# Shaping a minibinder for a bacterial HEPN domain protein

The target is a bacterial HEPN domain-containing protein, and the sequence used here may represent just one domain of it.

Target sequence: MRGNSQSAAIAREWIIKAENDLKNATHTLKMSRGCPTDTVCFHAQQCVEKYLKAFLVVRRIDFPKTHDIERLVSLLPENIWLRLSITEQRLLTTYAAVTRYPGEYDPIPLDEARLSVRLARRVRKEIRDILPKEILSPRRKY

The site is a largely helical surface with loops along its edges, mixing hydrophobic, acidic and basic side chains. Facing it is a minibinder of 64 residues.

Starting design: MKEFSDKDLEEMLKSPRFQEAVKEGEKVKNPEELEELIKKLKKSGILTEFQLRIFKRVERAKFQ

This is the structural model for those sequences.
Amino acid sequence: MRGNSQSAAIAREWIIKAENDLKNATHTLKMSRGCPTDTVCFHAQQCVEKYLKAFLVVRRIDFPKTHDIERLVSLLPENIWLRLSITEQRLLTTYAAVTRYPGEYDPIPLDEARLSVRLARRVRKEIRDILPKEILSPRRKY
Amino acid sequence: MKEFSDKDLEEMLKSPRFQEAVKEGEKVKNPEELEELIKKLKKSGILTEFQLRIFKRVERAKFQ
Repeated sequence: MRGNSQSAAIAREWIIKAENDLKNATHTLKMSRGCPTDTVCFHAQQCVEKYLKAFLVVRRIDFPKTHDIERLVSLLPENIWLRLSITEQRLLTTYAAVTRYPGEYDPIPLDEARLSVRLARRVRKEIRDILPKEILSPRRKY
Repeated sequence: MKEFSDKDLEEMLKSPRFQEAVKEGEKVKNPEELEELIKKLKKSGILTEFQLRIFKRVERAKFQ
């Protein structure tokens, strides 16, 4: 029980951070001018990454420190099928670096930034549908 | 610009034209060959503007 309680607490922390990333991406998309689309896509990738990590923690599966979505998806149990194609996984992975290295990145149009957020919402929904309900409701306080 | 759905993205990825481009990208060994392939794909019009953009983004990342 203690191991499960510790894993649950860690998984909830990942989910909180993922939700904040989605809030940031969604709010940033509301900008009427000069939307920083690279920032939106970065937060969309972070939301996906953190939801994957939350699930792996719940399943007690170790994972490396990585932003590589394809790598994290490869760690999912064989019976878990995520509706996220290899191209979508690789696309999301490209967004992890968009805000770190100026000058080496093609601009991201607004339609692609909107798509990245929808992709994050798709993954969010699918993972939340398979997470234990107690993970999604952090009511336990000491 | 038309709003994209999750289904639209999936249909793009299932496109035989896009899958052929991905397979050709797997044969590319260096950035110079990739840029030649991108130029051919752009000139041919086989891919939509959106598909070409996604292809470029994913494939260029392999050499970064």

No experiment backs any of what follows: structures and binding outcomes alike are computed predictions. Each trial edits the working design, the best so far, and is judged against it. Residues numbered 64 or below belong to the binder, and those numbered 83 or above to the target.

## Helix 4 across Leu91 and Glu112

Trial 1 is Ile54Phe, in the binder's helix 4, where the isoleucine packs against the target's Leu91 and Glu112. Predicted binding is sharply reduced. The variant has no reliable modelled pose, so its contacts are unknown, but a rigid aromatic ring may be too large for this space.

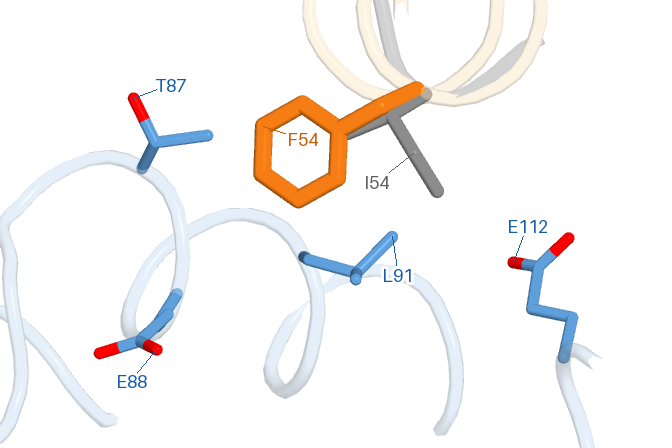
Ile54Phe laid onto the earlier design's pose near Thr87, Glu88, Leu91 and Glu112, with the old side chain gray, the new one orange and target residues blue. Only one of the repeated predictions is pictured each time, with dashes for its possible hydrogen bonds; the text counts only contacts that most of the models share.

One turn along, Val58 rests on the target's Arg90 and Leu91, and trial 2 makes it Val58Met. The variant is predicted to bind much more weakly. Methionine keeps Leu91 but trades Arg90 for Thr87, while the binder's Asp6 and Leu9 lose contacts over in helix 1. The longer side chain probably shifts how the whole binder sits.

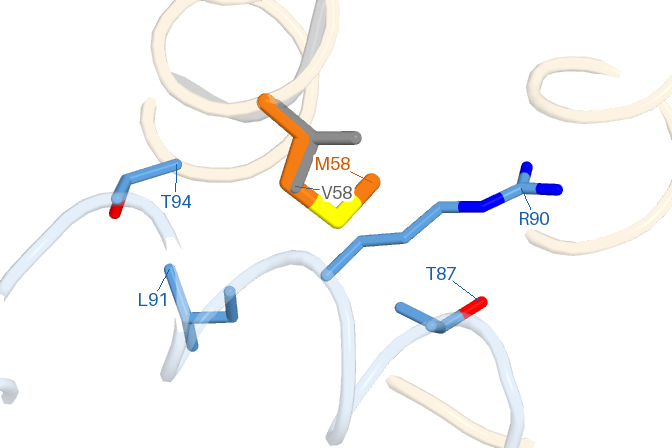
Val58Met with the target's Thr87, Arg90, Leu91 and Thr94.

Trial 3, Arg53Lys, changes an arginine that lies against Pro109 and forms salt bridges with the target's Asp111 and Glu112. It comes out behind in the prediction. Lysine only grazes Pro109 and makes neither bridge. Positive charge alone seems insufficient: arginine's longer reach and broad guanidinium group are better suited to spanning neighboring carboxylates.

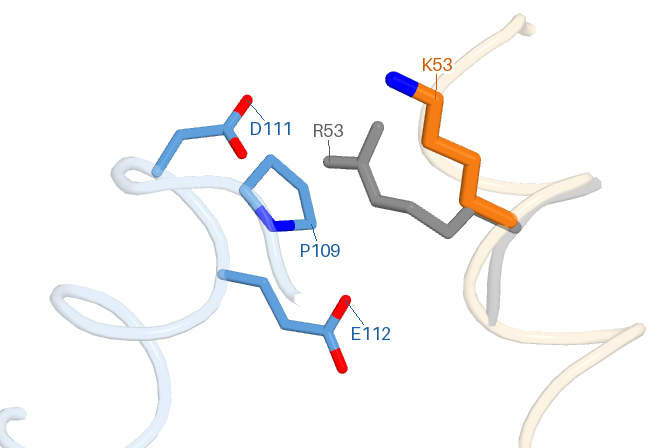
Arg53Lys with the target's Pro109, Asp111 and Glu112.

Trial 4 is Arg57Asn. This arginine packs on the target's Leu91, Tyr95 and Glu112, hydrogen bonds to the backbone of Asp106 and Pro107, and forms a salt bridge with Glu112. Predicted binding drops steeply, and no dependable pose emerges. Short, neutral asparagine presumably cannot replace either the long stalk or the charged tip.

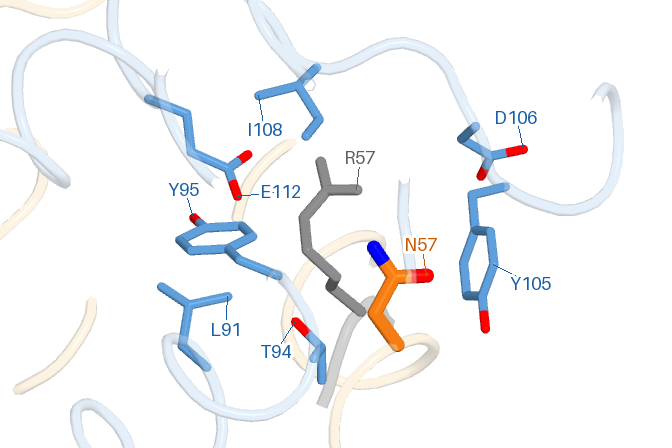
Arg57Asn with target residues including Leu91, Tyr95, Asp106 and Glu112.

Trial 5 replaces the same arginine, with its mix of packing and polar contacts, through Arg57Met. The design is predicted to bind far worse. Methionine packs on Thr94 and Tyr95, but the backbone hydrogen bonds and the bridge to Glu112 are gone, and the binder's Arg53 loses its bridge to Asp111. A long hydrophobic chain apparently supplies only part of what this position needs.

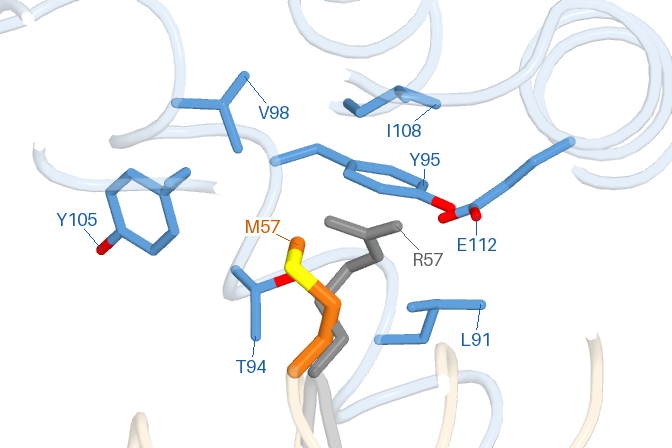
Arg57Met with target residues including Leu91, Thr94, Tyr95 and Glu112.

## Helix 1 and the end of helix 4

In helix 1, Leu13 packs on the target's Thr87 and Glu88. Trial 6 shortens it with Leu13Ala, and predicted binding is essentially unchanged. Alanine just brushes Ser85, but the binder's Met12 takes up contact with Thr87, and Asp6 swaps its salt bridge from Arg122 to Arg118. Helix 1 seems able to compensate by rearranging. The working design keeps Leu13.

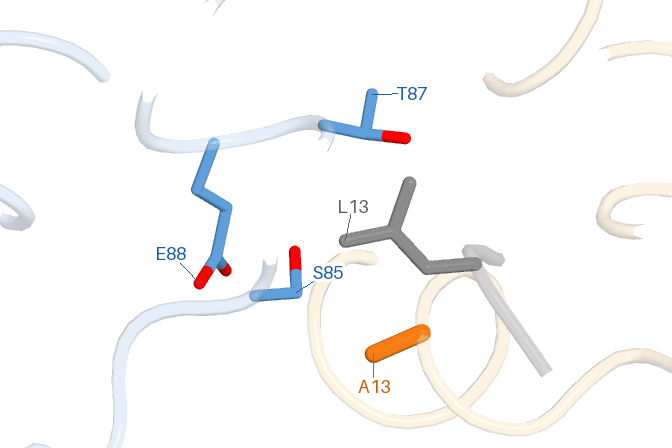
Leu13Ala with the target's Ser85, Thr87 and Glu88.

Trial 7 combines Lys7Glu in helix 1 with Ile46Val in a loop. Neither original residue touches the target consistently. Predicted binding is improved, and both edits enter the working design. Glu7 lightly touches Arg118, Val46 remains out of contact, and the binder's Phe50 gains packing on Asp111, while Asp6 lets go of Arg122. Replacing a positive charge with a negative one near the target's arginines could help, though this trial cannot separate the edits.

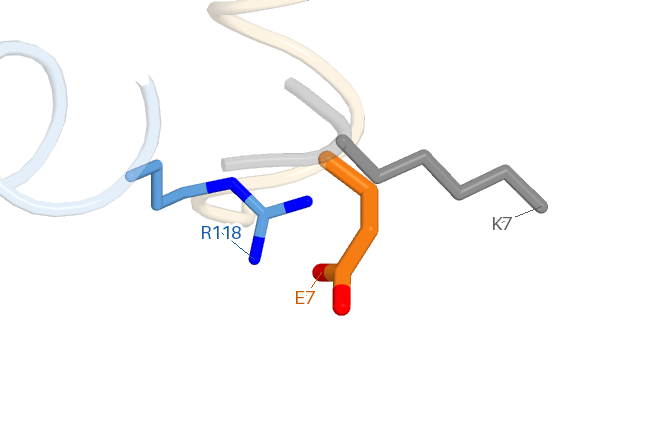
Lys7Glu near the target's Arg118, with the old binder laid onto the new pose.

Toward the end of helix 4, Ala61 makes only glancing contact with the target's Thr94. Trial 8 is Ala61Leu, and it is predicted to bind more weakly. Leucine does pack on Thr93 and Thr94, but Ile54 and Arg57 lose their packing on Glu112, and Phe50 leaves Asp111. Its branched shape may gain local contact at the cost of unseating the rest of the helix.

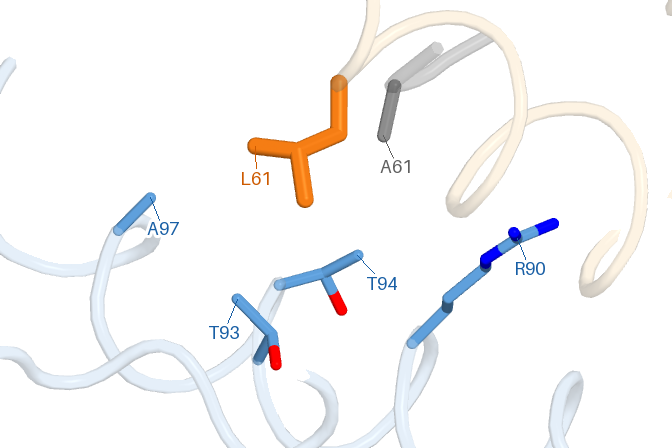
Ala61Leu with the target's Arg90, Thr93, Thr94 and Ala97.

## Around Glu112, and out to helix 2

Trial 9 pairs Leu13Met with Arg57Pro. In the working design, Leu13 now only skims Glu88 and Leu115, while Arg57 packs on Leu91 and Glu112 and holds its salt bridge to Glu112. The pair comes out far behind in the prediction, with no trustworthy pose. Proline is the likelier cause, since it removes the charge and tends to disrupt a helix, but neither edit is tested alone.

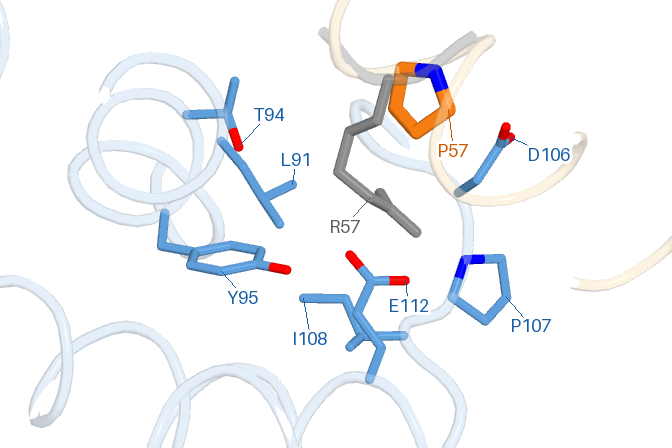
Arg57Pro laid onto the earlier design's pose, with target residues including Leu91, Asp106, Pro107 and Glu112.

Trial 10 brings together Glu7Thr, at the light contact with Arg118, and Arg53Asp, at the residue bridging Asp111 and Glu112. Predicted binding is greatly reduced. Thr7 grazes Arg118 much as before, but Asp53 puts a negative charge beside the target's Glu112, and Phe50 and Ile54 both lose packing. Repulsion in place of salt bridges is a plausible explanation, although a contribution from Thr7 cannot be excluded.

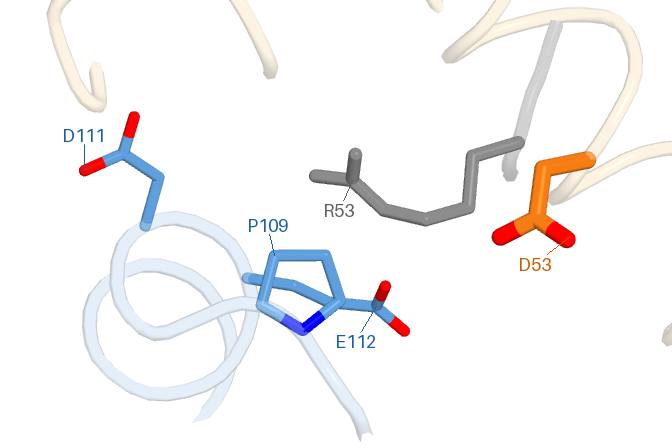
Arg53Asp with the target's Pro109, Asp111 and Glu112.

Glu20, in helix 2, has no lasting contact with the target. Trial 11 is Glu20Asp, which leaves predicted binding about level. Aspartate also stays clear of the target, so little change is expected, even though Phe50 slips off Asp111. The edit is not carried forward.

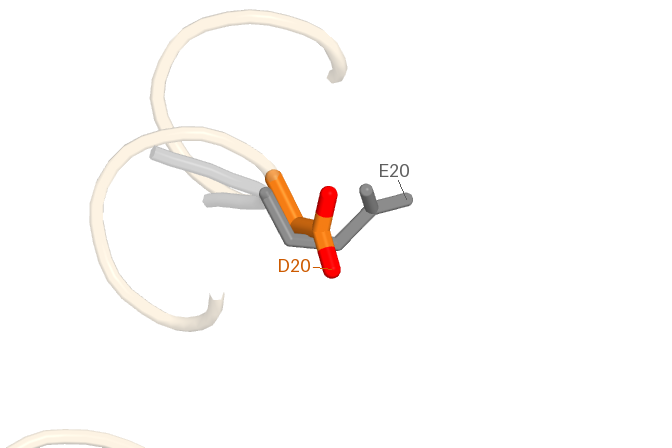
Glu20Asp, with no target residue close enough to be drawn.

Trial 12, Arg57Ile, returns to the arginine that lies on Leu91 and pairs with Glu112. The variant is predicted to bind much worse and cannot be placed on the target with confidence. Like asparagine, methionine and proline, isoleucine lacks a positive, hydrogen-bonding tip, which is the simplest explanation for their shared outcome.

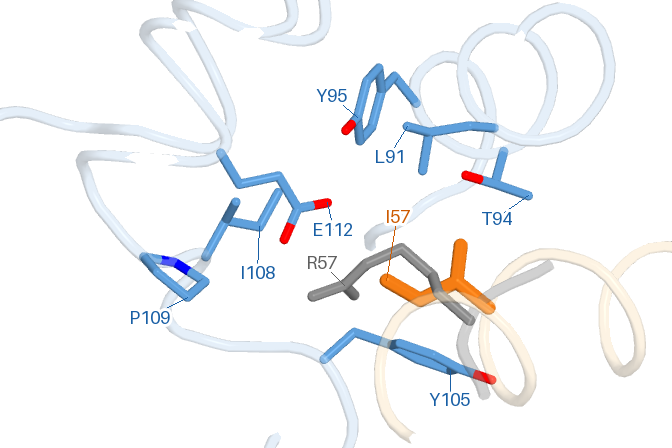
Arg57Ile with target residues including Leu91, Thr94, Tyr95 and Glu112.

## The edges near Thr94 and Ser85, and a binder loop

Trial 13 is Ala61Phe, again at the alanine that hardly reaches the target's Thr94. This design is predicted to bind more tightly, and Phe61 joins the working design. The ring packs on Thr93 and Thr94, as leucine did, but the contacts elsewhere survive. Shape therefore seems to matter more than added bulk: a flat ring may lie along this surface without displacing helix 4.

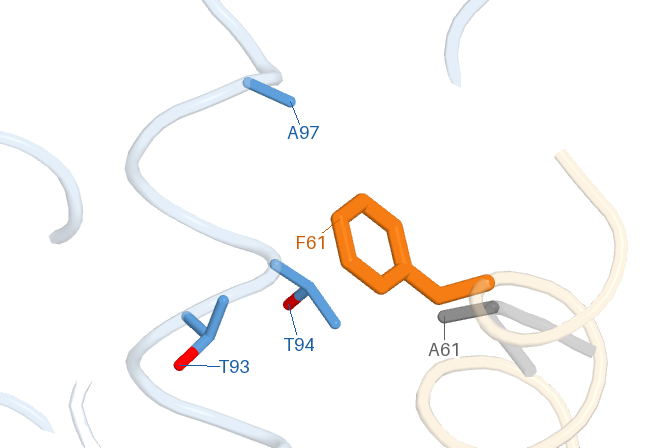
Ala61Phe with the target's Thr93, Thr94 and Ala97.

Lys14, in helix 1, makes no persistent contact with the target, and trial 14 changes it with Lys14Tyr. It comes out ahead in the prediction and is carried forward. Tyrosine packs on Arg83, Ser85 and Glu88, and hydrogen bonds to Glu88, Arg122 and the backbone of Ser85. A broad ring with a polar group probably suits this polar patch, turning an idle position into part of the interface.

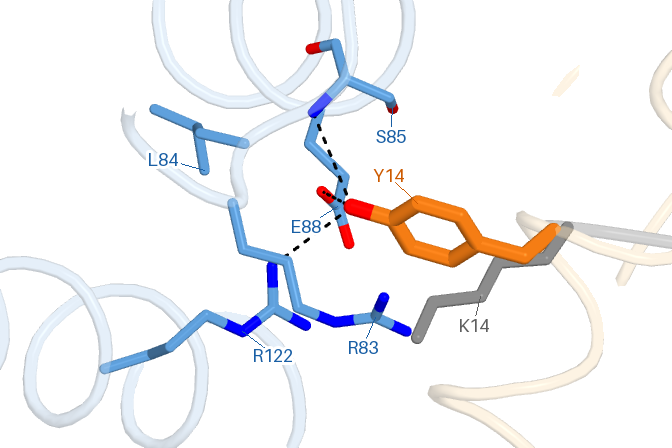
Lys14Tyr with the target's Arg83, Leu84, Ser85, Glu88 and Arg122.

Trial 15, Val46Ile, restores the original residue at a loop position that stays off the target. Predicted binding barely moves, and the working design retains valine. Isoleucine makes no steady contact either, though Tyr14 loses its packing on Arg83. This suggests that Lys7Glu was the more useful edit in trial 7, with the caveat that the design has changed since then.

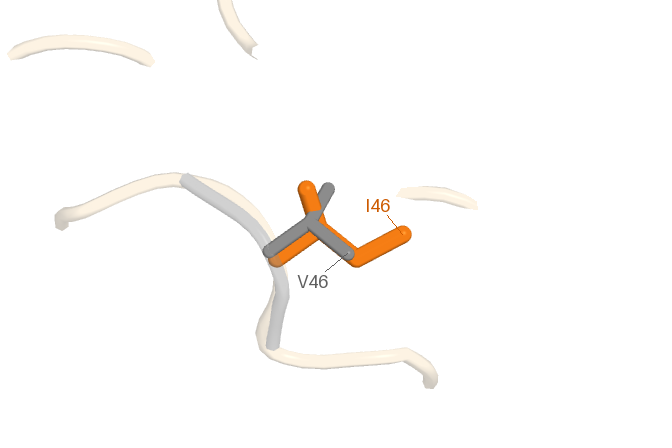
Val46Ile, with no target residue near enough to show.

## Across Leu91, Glu88 and the charged patches

Trial 16 is Ile54Met, at the isoleucine packed against the target's Leu91 and Glu112. Predicted binding is reduced. Methionine touches the same residues, yet the binder's Arg57 and Arg60 lose their polar links to Asp106. Taken with the phenylalanine result, this suggests that compact, branched isoleucine sets a spacing that lets its neighbors reach the target's loop.

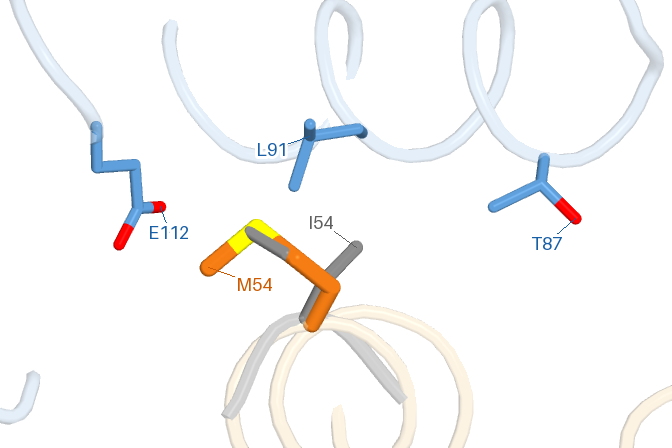
Ile54Met with the target's Thr87, Leu91 and Glu112.

Trial 17, Tyr14Trp, replaces the tyrosine that packs and hydrogen bonds around Arg83, Ser85, Glu88 and Arg122. The two designs are predicted to bind about equally well, so tyrosine stays. Tryptophan adds packing on Leu84 and keeps a hydrogen bond to Glu88, but lacks those to Ser85 and Arg122. Extra surface may offset the missing bonds, or the features both rings share may be what counts.

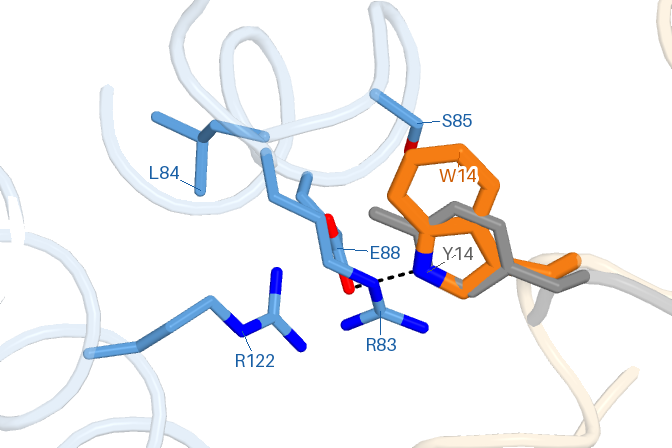
Tyr14Trp with the target's Arg83, Leu84, Ser85, Glu88 and Arg122.

Trial 18 is Arg53Phe, at the arginine resting on Pro109 and bridging Asp111 and Glu112. The variant falls far behind in the prediction. Phenylalanine keeps the packing on Pro109 but cannot form salt bridges, and contacts along helix 1 are reshuffled. Lysine, aspartate and phenylalanine all lose the bridges, which points to those as arginine's main contribution.

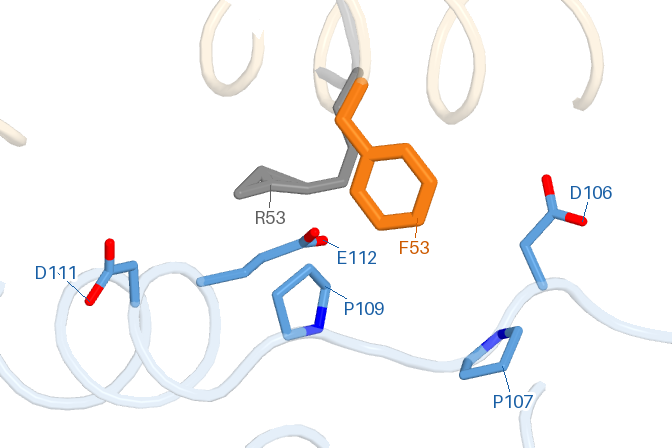
Arg53Phe with the target's Asp106, Pro107, Pro109, Asp111 and Glu112.

Trial 19 combines Glu10Tyr with Glu26Lys. Glu10, in helix 1, now packs on Leu115 and Arg122 and forms salt bridges with Arg118 and Arg122, while Glu26 in helix 2 has no stable target contact. The variant is predicted to bind worse. Tyr10 packs on Arg83, Leu115, Leu119 and Arg122 and hydrogen bonds to both those arginines, but the salt bridges vanish and Tyr14 loses some of its hold. Lys26 stays off the target. Losing an acid beside a basic patch is a likely cause, though both edits make the binder more positive and their effects are not separated.

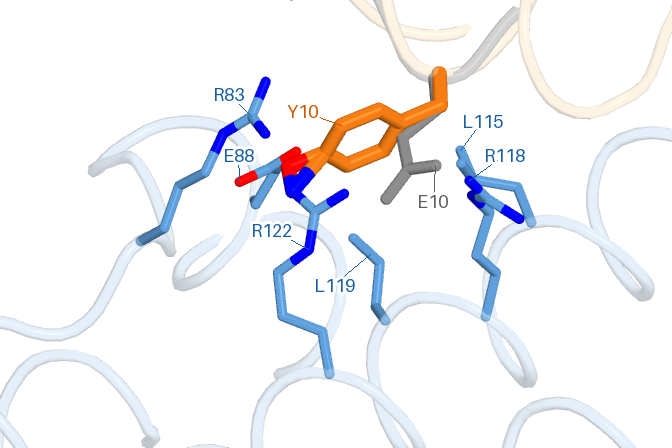
Glu10Tyr with the target's Arg83, Glu88, Leu115, Arg118, Leu119 and Arg122.

## The whole interface

The best design overall is the one from trial 14, carrying Lys7Glu, Lys14Tyr, Ile46Val and Ala61Phe. It is predicted to bind far better than the starting design, and its interface is modelled with confidence.

Final design: MKEFSDEDLEEMLYSPRFQEAVKEGEKVKNPEELEELIKKLKKSGVLTEFQLRIFKRVERFKFQ

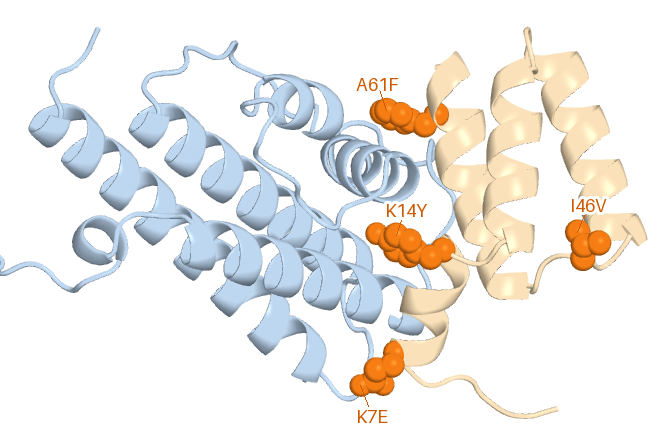
The final complex, with the target pale blue, the binder pale orange and side chains that differ from the start shown as orange spheres.

## What this target wants from a binder

The predictions favor a helix laid across the target's Leu91, with arginines at binder positions 53 and 57. Arg53 bridges Asp111 and Glu112, while Arg57 pairs with Glu112 and reaches the backbone of Asp106 and Pro107. Beside them, compact branched side chains fit best: isoleucine at 54 and valine at 58. Phe50 on Leu115 and Arg60 on Asp106 also contribute contacts, though neither position was varied.

At the edges, the predictions favor aromatic rings. Phenylalanine at 61 lies on Thr94 and Ala97 in the final model, and tyrosine or tryptophan at 14 covers Ser85 and Glu88. Helix 1 appears best kept acidic where it faces the target's arginines, with Asp6 at Arg114, Glu10 at Arg118 and Arg122, and Glu11 at Arg83, though the evidence here comes from modelled contacts and paired edits. The conservative swaps at 20 and 46, and alanine at 13, make little predicted difference.

The predictions argue against replacing either central arginine, even with lysine at 53, and against negative charge beside Glu112, longer or bulkier residues at 54 and 58, and leucine at 61. Added contact seems to help only when the existing packing and salt bridges stay in place.